Side-chain requirements of a helical minibinder against heat shock protein 15

The starting design is an 80-residue helical minibinder that rests its second and third helices against the strands, loops and short helical segments of heat shock protein 15 from Pseudomonadota. All structures here, and all gains, losses and ties in binding, are computed rather than measured.

Target sequence: MPKNNEKSDIVIRLDKWLWCARFYKTRNIAANALKTGKVTSNGDRAKPSKTVKPGDSLNIRKGPYHYSITVLDLAKSRRSAAGAALLFEESPESISERETVAARLKAEAALMPTTKGRPSKKDRRSIIKFKNL

Starting sequence: MSEIARLAEEIYREFRREGNRTGRRFADALRRIYRERRDLPLIKRLAERLLPYAEGSGLRRGARLLRELIREIEEEMAAQ

Co-folded model of the target and the binder:
Amino acid sequence: MPKNNEKSDIVIRLDKWLWCARFYKTRNIAANALKTGKVTSNGDRAKPSKTVKPGDSLNIRKGPYHYSITVLDLAKSRRSAAGAALLFEESPESISERETVAARLKAEAALMPTTKGRPSKKDRRSIIKFKNL
Amino acid sequence: MSEIARLAEEIYREFRREGNRTGRRFADALRRIYRERRDLPLIKRLAERLLPYAEGSGLRRGARLLRELIREIEEEMAAQ
């Protein structure tokens, strides 16, 4: 009784799609991002179990970067970087904003004559003591 | 049917005829999103991504159709 055709009825959860498209390293991380409001679908917070459709608009926060994308296609497994890029289209504004943030962070790192060093032994004891209060 | 919609359909059929699954799926997304949203800047960007892929895959007719599609989109955007 073979009447189901997978090519016409592919259903993929948003947490899985985010992982397949390489926005997050693991599916669990993607699910947590959804639960904590780092991802919206068509303007609204979405549950990890929400199904994704081609044409959906997603806003995704990943570290210091925000992605505004349109879903183009679905995937059942995690893609390579090149394959993942075929799953969505990022808006020009989103790309420009990420490039600006990246340039600012790079410039700030280059201007620091010293990095904050790791705390001395004394500083570590003080941090631990303060933490217990 | 608009000229943009006709070209998008022809492009989809060209990738399908050639058995190029990746290009076919991308072209399908392009034509479906156009029909649903009519977001010309988005469709232009998708066509611009698909064009070098068609060229690199040796799909001469597909590439020619994509250049024509981009021109049609640009003309419609300029008229708005």
């Amino acid at each position: 009784m073979p009447k189901n055709n997978e090519k016409s009825d592919i259903v993929i959860r948003l947490d899985k799609w985010l992982w397949c498209a390489r926005f997050y390293k693991t599916r669990n991380i993607a699910a947590n991002a959804l639960k904590t409001g780092k991802v919206t679908s068509n303007g609204d917070r979405a549950k990890p179990s929400k199904t994704v459709k081609p044409g959906d608009s997603l806003n995704i926060r990943k570290g210091p970067y925000h992605y505004s994308i349109t879903v183009l296609d679905l995937a059942k497994s995690r893609r390579s970087a090149a394959g993942a890029a075929l799953l969505f289209e990022e808006s020009p504004e989103s790309i420009s904003e990420r490039e600006t943030v990246a340039a600012r962070l790079k410039a700030e790192a280059a201007l620091m004559p010293t990095t904050k060093g790791r705390p001395s032994k004394k500083d570590r004891r003080s941090i631990i003591k303060f933490k217990n209060l | 049917m608009s000229e943009i919609a006709r070209l998008a359909e022809e492009i989809y059929r060209e990738f399908r005829r050639e058995g190029n699954r990746t290009g076919r799926r991308f072209a399908d997304a392009l034509r479906r999103i156009y029909r649903e949203r009519r977001d010309l800047p988005l469709i232009k960007r998708l066509a611009e991504r698909l064009l070098p892929y068609a060229e690199g895959s040796g799909l001469r007719r597909g590439a020619r159709l994509l250049r024509e599609l981009i021109r049609e989109i640009e003309e419609e955007m300029a008229a708005q």

Binder residues F26, A29, I33 and L46 surround target L72. On helix 2, R25 forms a salt bridge with target D73, and R37 hydrogen-bonds to the backbone of target G55. On helix 3, L42 and L46 lie against target E89, while R45 and R49 pair with its charge. Each step mutates the parent sequence, meaning the best design so far.

The binder with R to K at position 49 is predicted to underperform the parent sequence by a wide margin. R49 hydrogen-bonds to the backbone of target A85 and F88 as well as pairing with E89, whereas the lysine variant has no reliable placement. Lysine keeps the charge, but probably cannot reproduce the spread of hydrogen bonds from a guanidinium group.

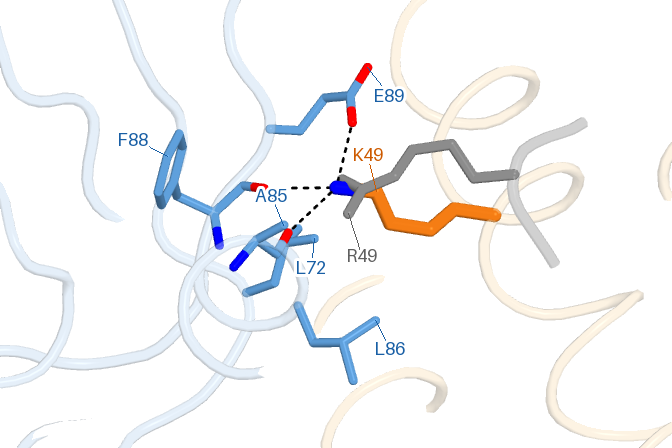
R to K at position 49 near target A85, F88 and E89, with the old side chain gray, the new one orange and the target blue. Here and below, any dashes link polar atoms that lie close in one sampled model; the text goes by what most predictions agree on, which may be fewer bonds.

With L to I at position 46, predicted recognition of the target is far poorer than in the parent sequence. Leucine touches target L72 and E89, but the isoleucine variant cannot be docked with confidence. Branching nearer the backbone may fit badly in this arrangement of the interface.

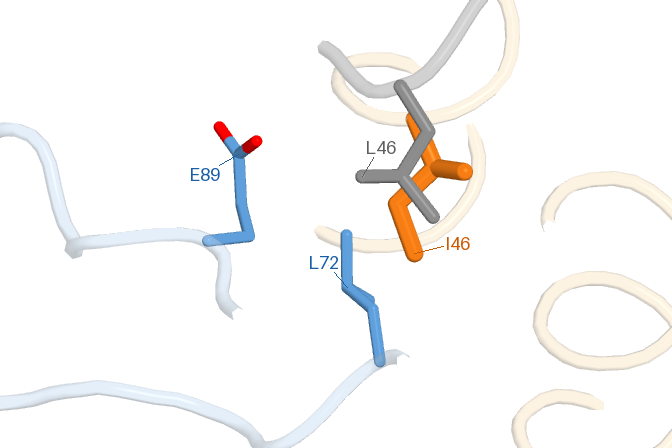
L to I at position 46, beside target L72 and E89.

Applied to this binder, L to V at position 42 is predicted to be highly detrimental to binding. Leucine lies across target T70 and E89, and valine, perhaps too short to span them, leaves the binding mode uncertain.

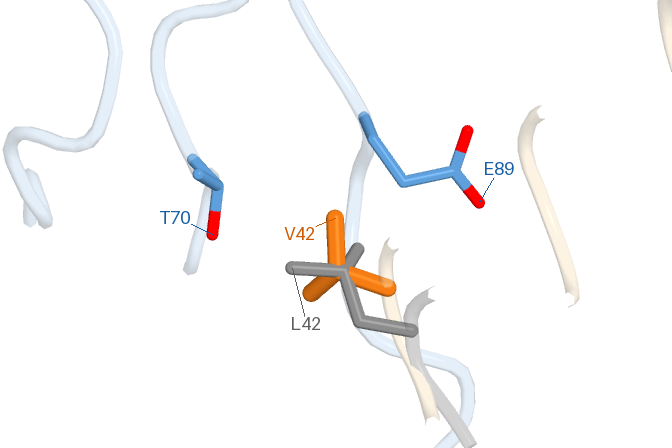
L to V at position 42, beside target T70 and E89.

With R to M at position 49, the modelled grip on the target loosens sharply. No convincing complex emerges, plausibly because methionine offers length without the charge or the donors that arginine presents to target E89 and the nearby backbone.

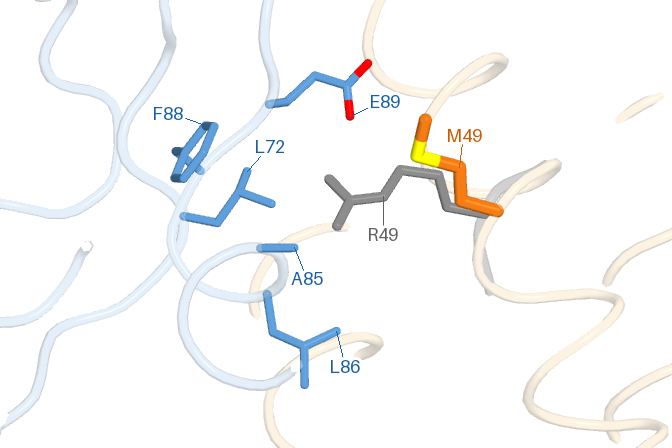
R to M at position 49, overlaid on the earlier pose, near target A85, F88 and E89.

There is reason to expect that R to N at position 25 makes binding stronger. The salt bridge to target D73 becomes a hydrogen bond, and the shorter side chain nestles against target P54 and D73. The binder shifts, so that R21 meets target I10, T22 hydrogen-bonds to target D73 and R24 pairs with target D9, while F26 leaves target L86 and R37 releases target G55. The gain may come from this wider reseating of helix 2. The variant becomes the parent sequence.

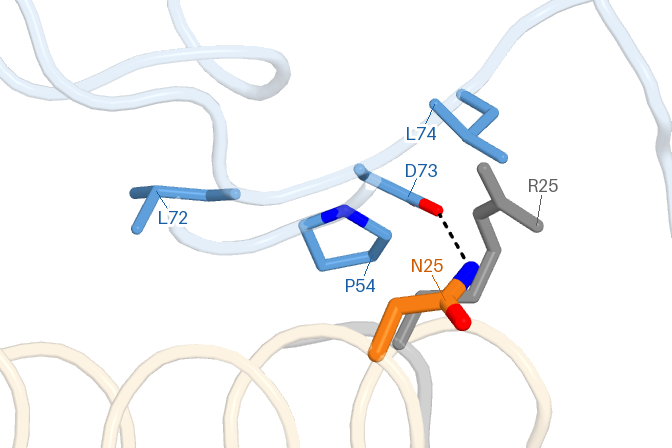
R to N at position 25 near target P54 and D73, with the old binder overlaid on the new pose.

With L to I at position 46 tried again, now alongside N25, the binder is predicted to outbind the parent sequence, and the mutation is kept. Isoleucine touches target L72 and E89 just as leucine does, so the contacts do not explain the gain. The shifted pose may accommodate a shape that the original could not.

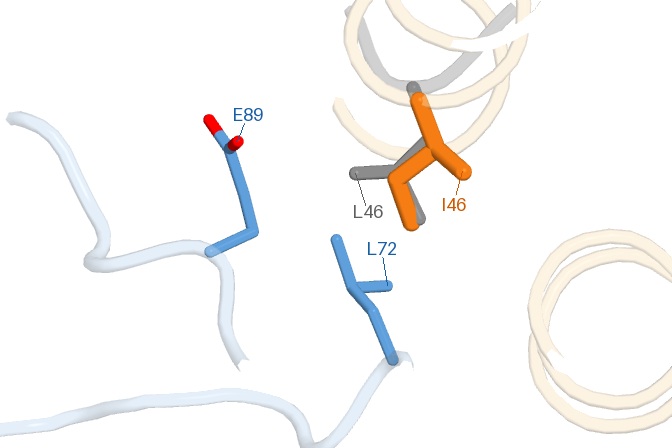
L to I at position 46, with target L72 and E89.

In the variant combining N to L at position 25 and D to N at position 28, computed recognition is much poorer than in the parent sequence. No dependable pose remains. Losing the hydrogen bond from N25 to target D73 is a plausible cause, since D28 only grazes target P54, but the mutations are not tested separately.

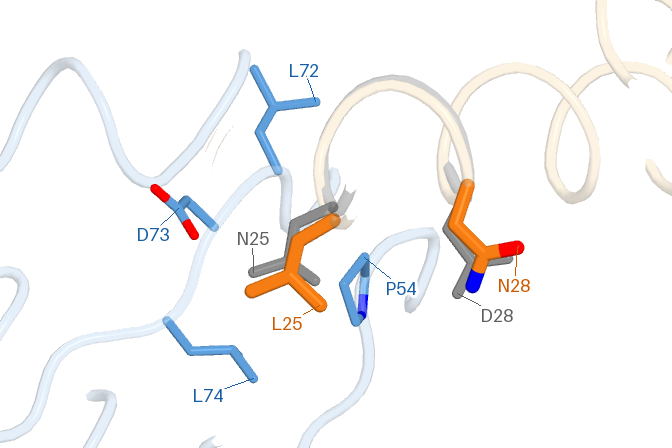
N to L at position 25 and D to N at position 28, overlaid on the earlier pose, near target P54 and D73.

L to H at position 42 is predicted to be detrimental to binding. Leucine now rests against target E89, whereas histidine leans on target T70. The polar ring may be a poorer neighbour for the aliphatic part of the glutamate.

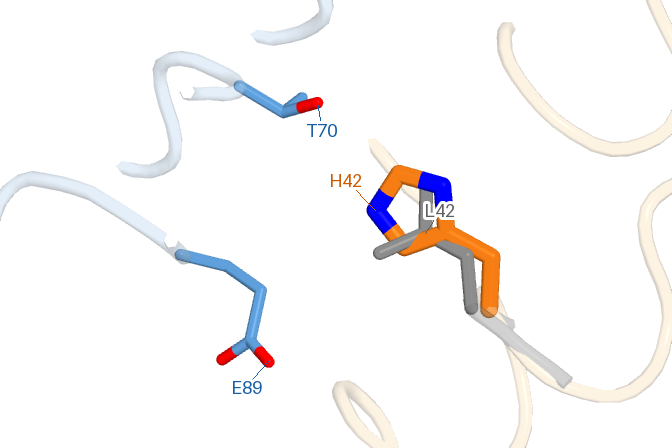
L to H at position 42, beside target T70 and E89.

With T to I at position 22 and R to E at position 24, the predicted grip loosens greatly. Isoleucine lacks the hydroxyl that bonds to target D73 and hardly reaches that residue. R24, which in this comparison only brushes target S8, gives way to a glutamate with no lasting contact. Binder R21 gains a salt bridge with target D73 but approaches the like charge of target R79. Either mutation could be responsible.

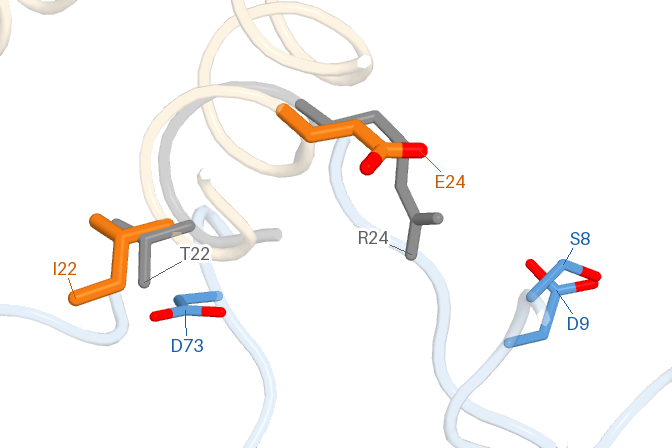
T to I at position 22 and R to E at position 24, near target S8, D9 and D73.

F to I at position 26 is expected to make binding neither appreciably stronger nor weaker, and F26 stays. Both residues press against target L72 and share a backbone-to-backbone hydrogen bond with it, suggesting that the aromatic ring is dispensable.

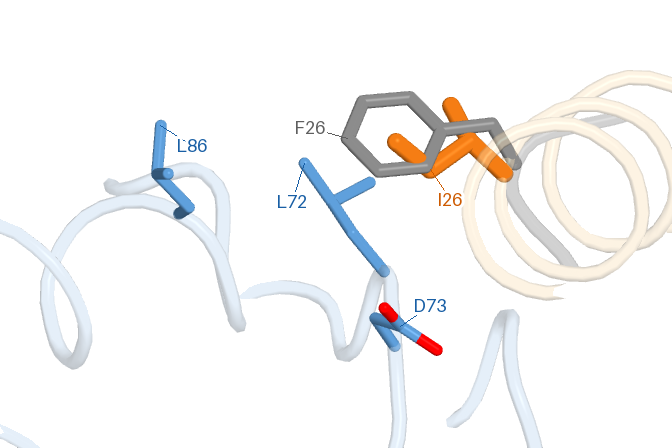
F to I at position 26, near target L72, D73 and L86.

The binder with I to V at position 33 roughly matches the parent sequence in predicted binding, and I33 is retained. Valine nearly loses touch with target T70, while A29 gains contact with target L72, which may compensate.

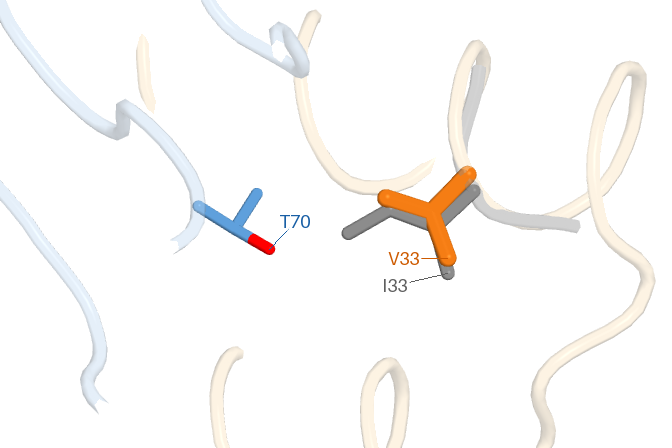
I to V at position 33, beside target T70.

With A to W at position 29, modelled recognition falls far below that of the parent sequence. Alanine sits against target P54, and the tryptophan variant finds no credible pose, probably because there is no room for an indole ring.

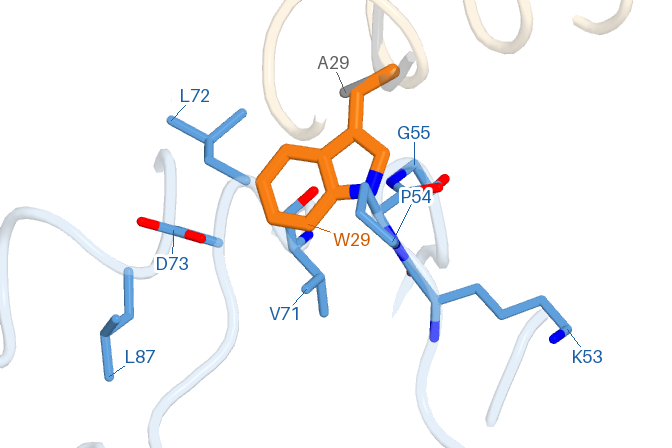
A to W at position 29, overlaid on the earlier pose, near target P54, G55 and L72.

Applied together, R to K at position 24 and I to V at position 46 are predicted to benefit binding, and both enter the parent sequence. Lysine forms a salt bridge with target D9 where arginine merely skims target S8. Valine keeps the contacts with target L72 and E89, and A29 now also reaches target L72. Better charge pairing and closer packing may each contribute.

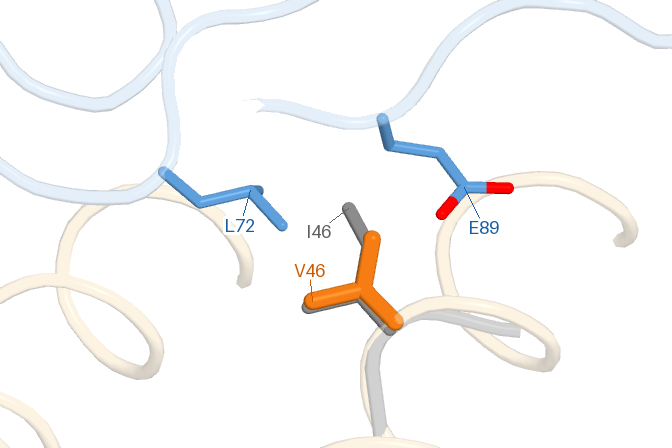
I to V at position 46, beside target L72 and E89.

With N to D at position 25 and E to R at position 75, the computed grip loosens severely. The binder can no longer be placed reliably. Aspartate would put a negative charge where N25 hydrogen-bonds to target D73, a likely source of repulsion. E75, on helix 4, has no stable target contact, although an effect of its mutation cannot be excluded.

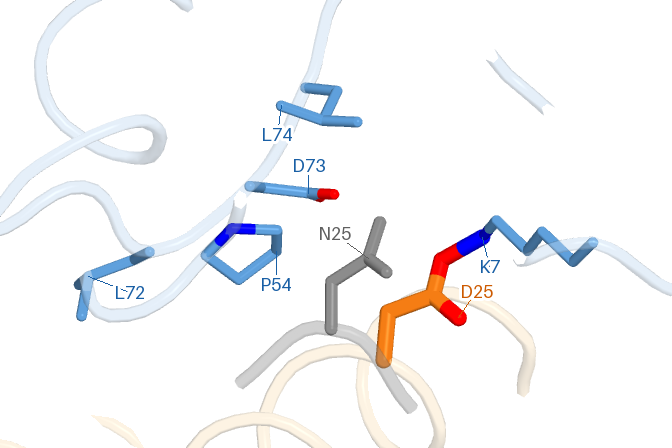
N to D at position 25, near target P54 and D73.

There is reason to expect that R to W at position 49 makes binding much weaker. The bonds to target A85, F88 and E89 give way to an ill-defined complex. As with lysine and methionine, the replacement seems unable to supply arginine's combination of charge and hydrogen-bond geometry.

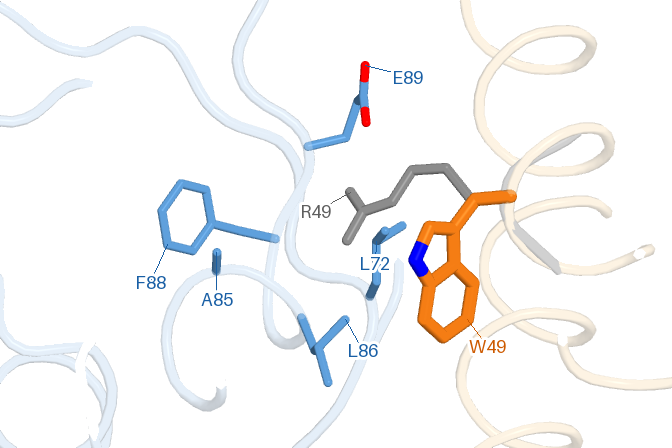
R to W at position 49, overlaid on the earlier pose, near target A85, F88 and E89.

The binder with A to V at position 8 is predicted to underperform the parent sequence. Neither residue at this helix 1 site holds contact with the target, yet the salt bridge from K24 to target D9 disappears. The extra bulk may act indirectly, through the packing of the binder's helices.

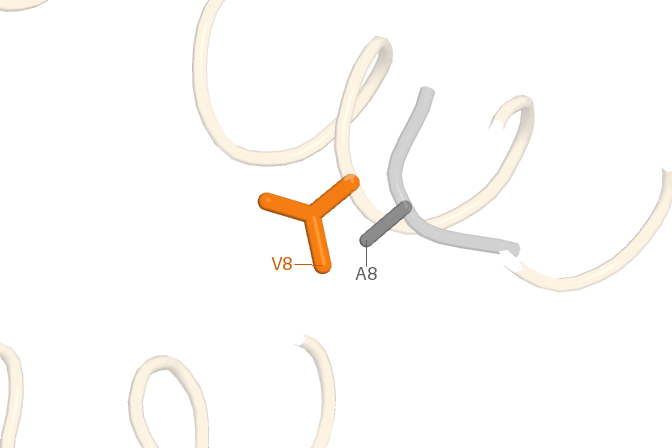
A to V at position 8, with no target residue near enough to be drawn.

In the variant with N to Y at position 25 and I to V at position 33, predicted recognition is poorer than in the parent sequence. Tyrosine lies against target P54, D73 and L74, but hydrogen-bonds to the backbone of target I10 instead of D73. V33 scarcely reaches target T70, and R37 gains a hydrogen bond to target S57. Because V33 alone is about neutral in an earlier parent sequence, tyrosine is the likelier cause, though this step does not isolate it.

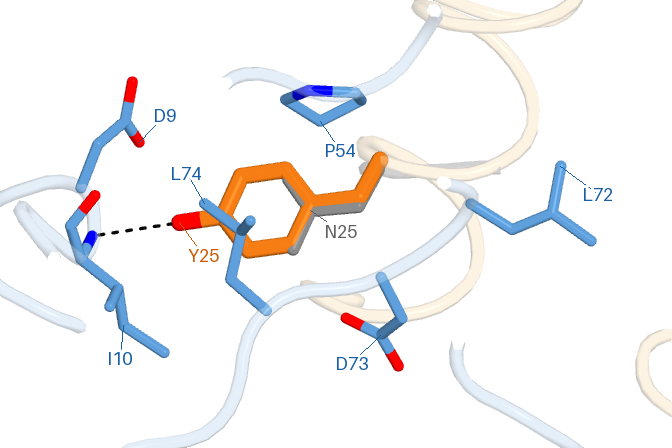
N to Y at position 25, near target I10, P54, D73 and L74.

The best design overall therefore carries R to K at position 24, R to N at position 25 and L to V at position 46. It is predicted to bind far better than the start, with a confidently modelled interface.

Final sequence: MSEIARLAEEIYREFRREGNRTGKNFADALRRIYRERRDLPLIKRVAERLLPYAEGSGLRRGARLLRELIREIEEEMAAQ

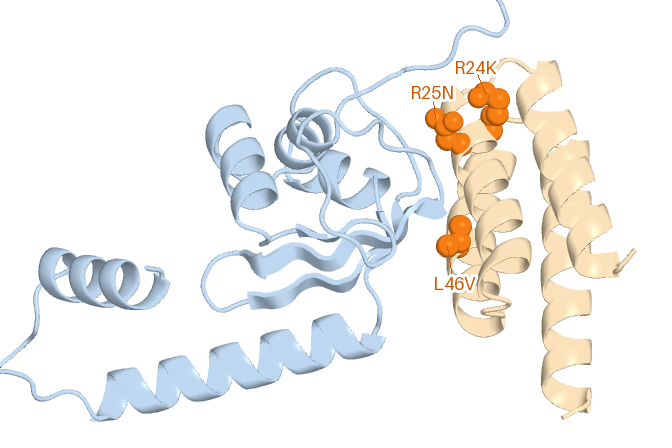
The final complex, with the target pale blue, the binder pale orange and the side chains that differ from the start as orange spheres.

The predictions favor a nonpolar centre on target L72, flanked by specific polar contacts. The centre takes phenylalanine or isoleucine at binder position 26, a small alanine at 29 and, once N25 is present, a beta-branched residue at 46. On helix 2, N25 and T22 offer neutral hydrogen-bonding groups to target D73, K24 and R32 pair with target D9 and D56 respectively, and I33 and R37 meet target T70. On helix 3, L42, R45 and R49 gather around target E89, with R49 also holding the target backbone. The predictions argue against replacing R49, even with lysine, against bulk at 29 or valine at 8, and against valine or histidine at 42. On the less direct evidence of paired mutations, they also disfavor giving up the hydrogen bonds to target D73.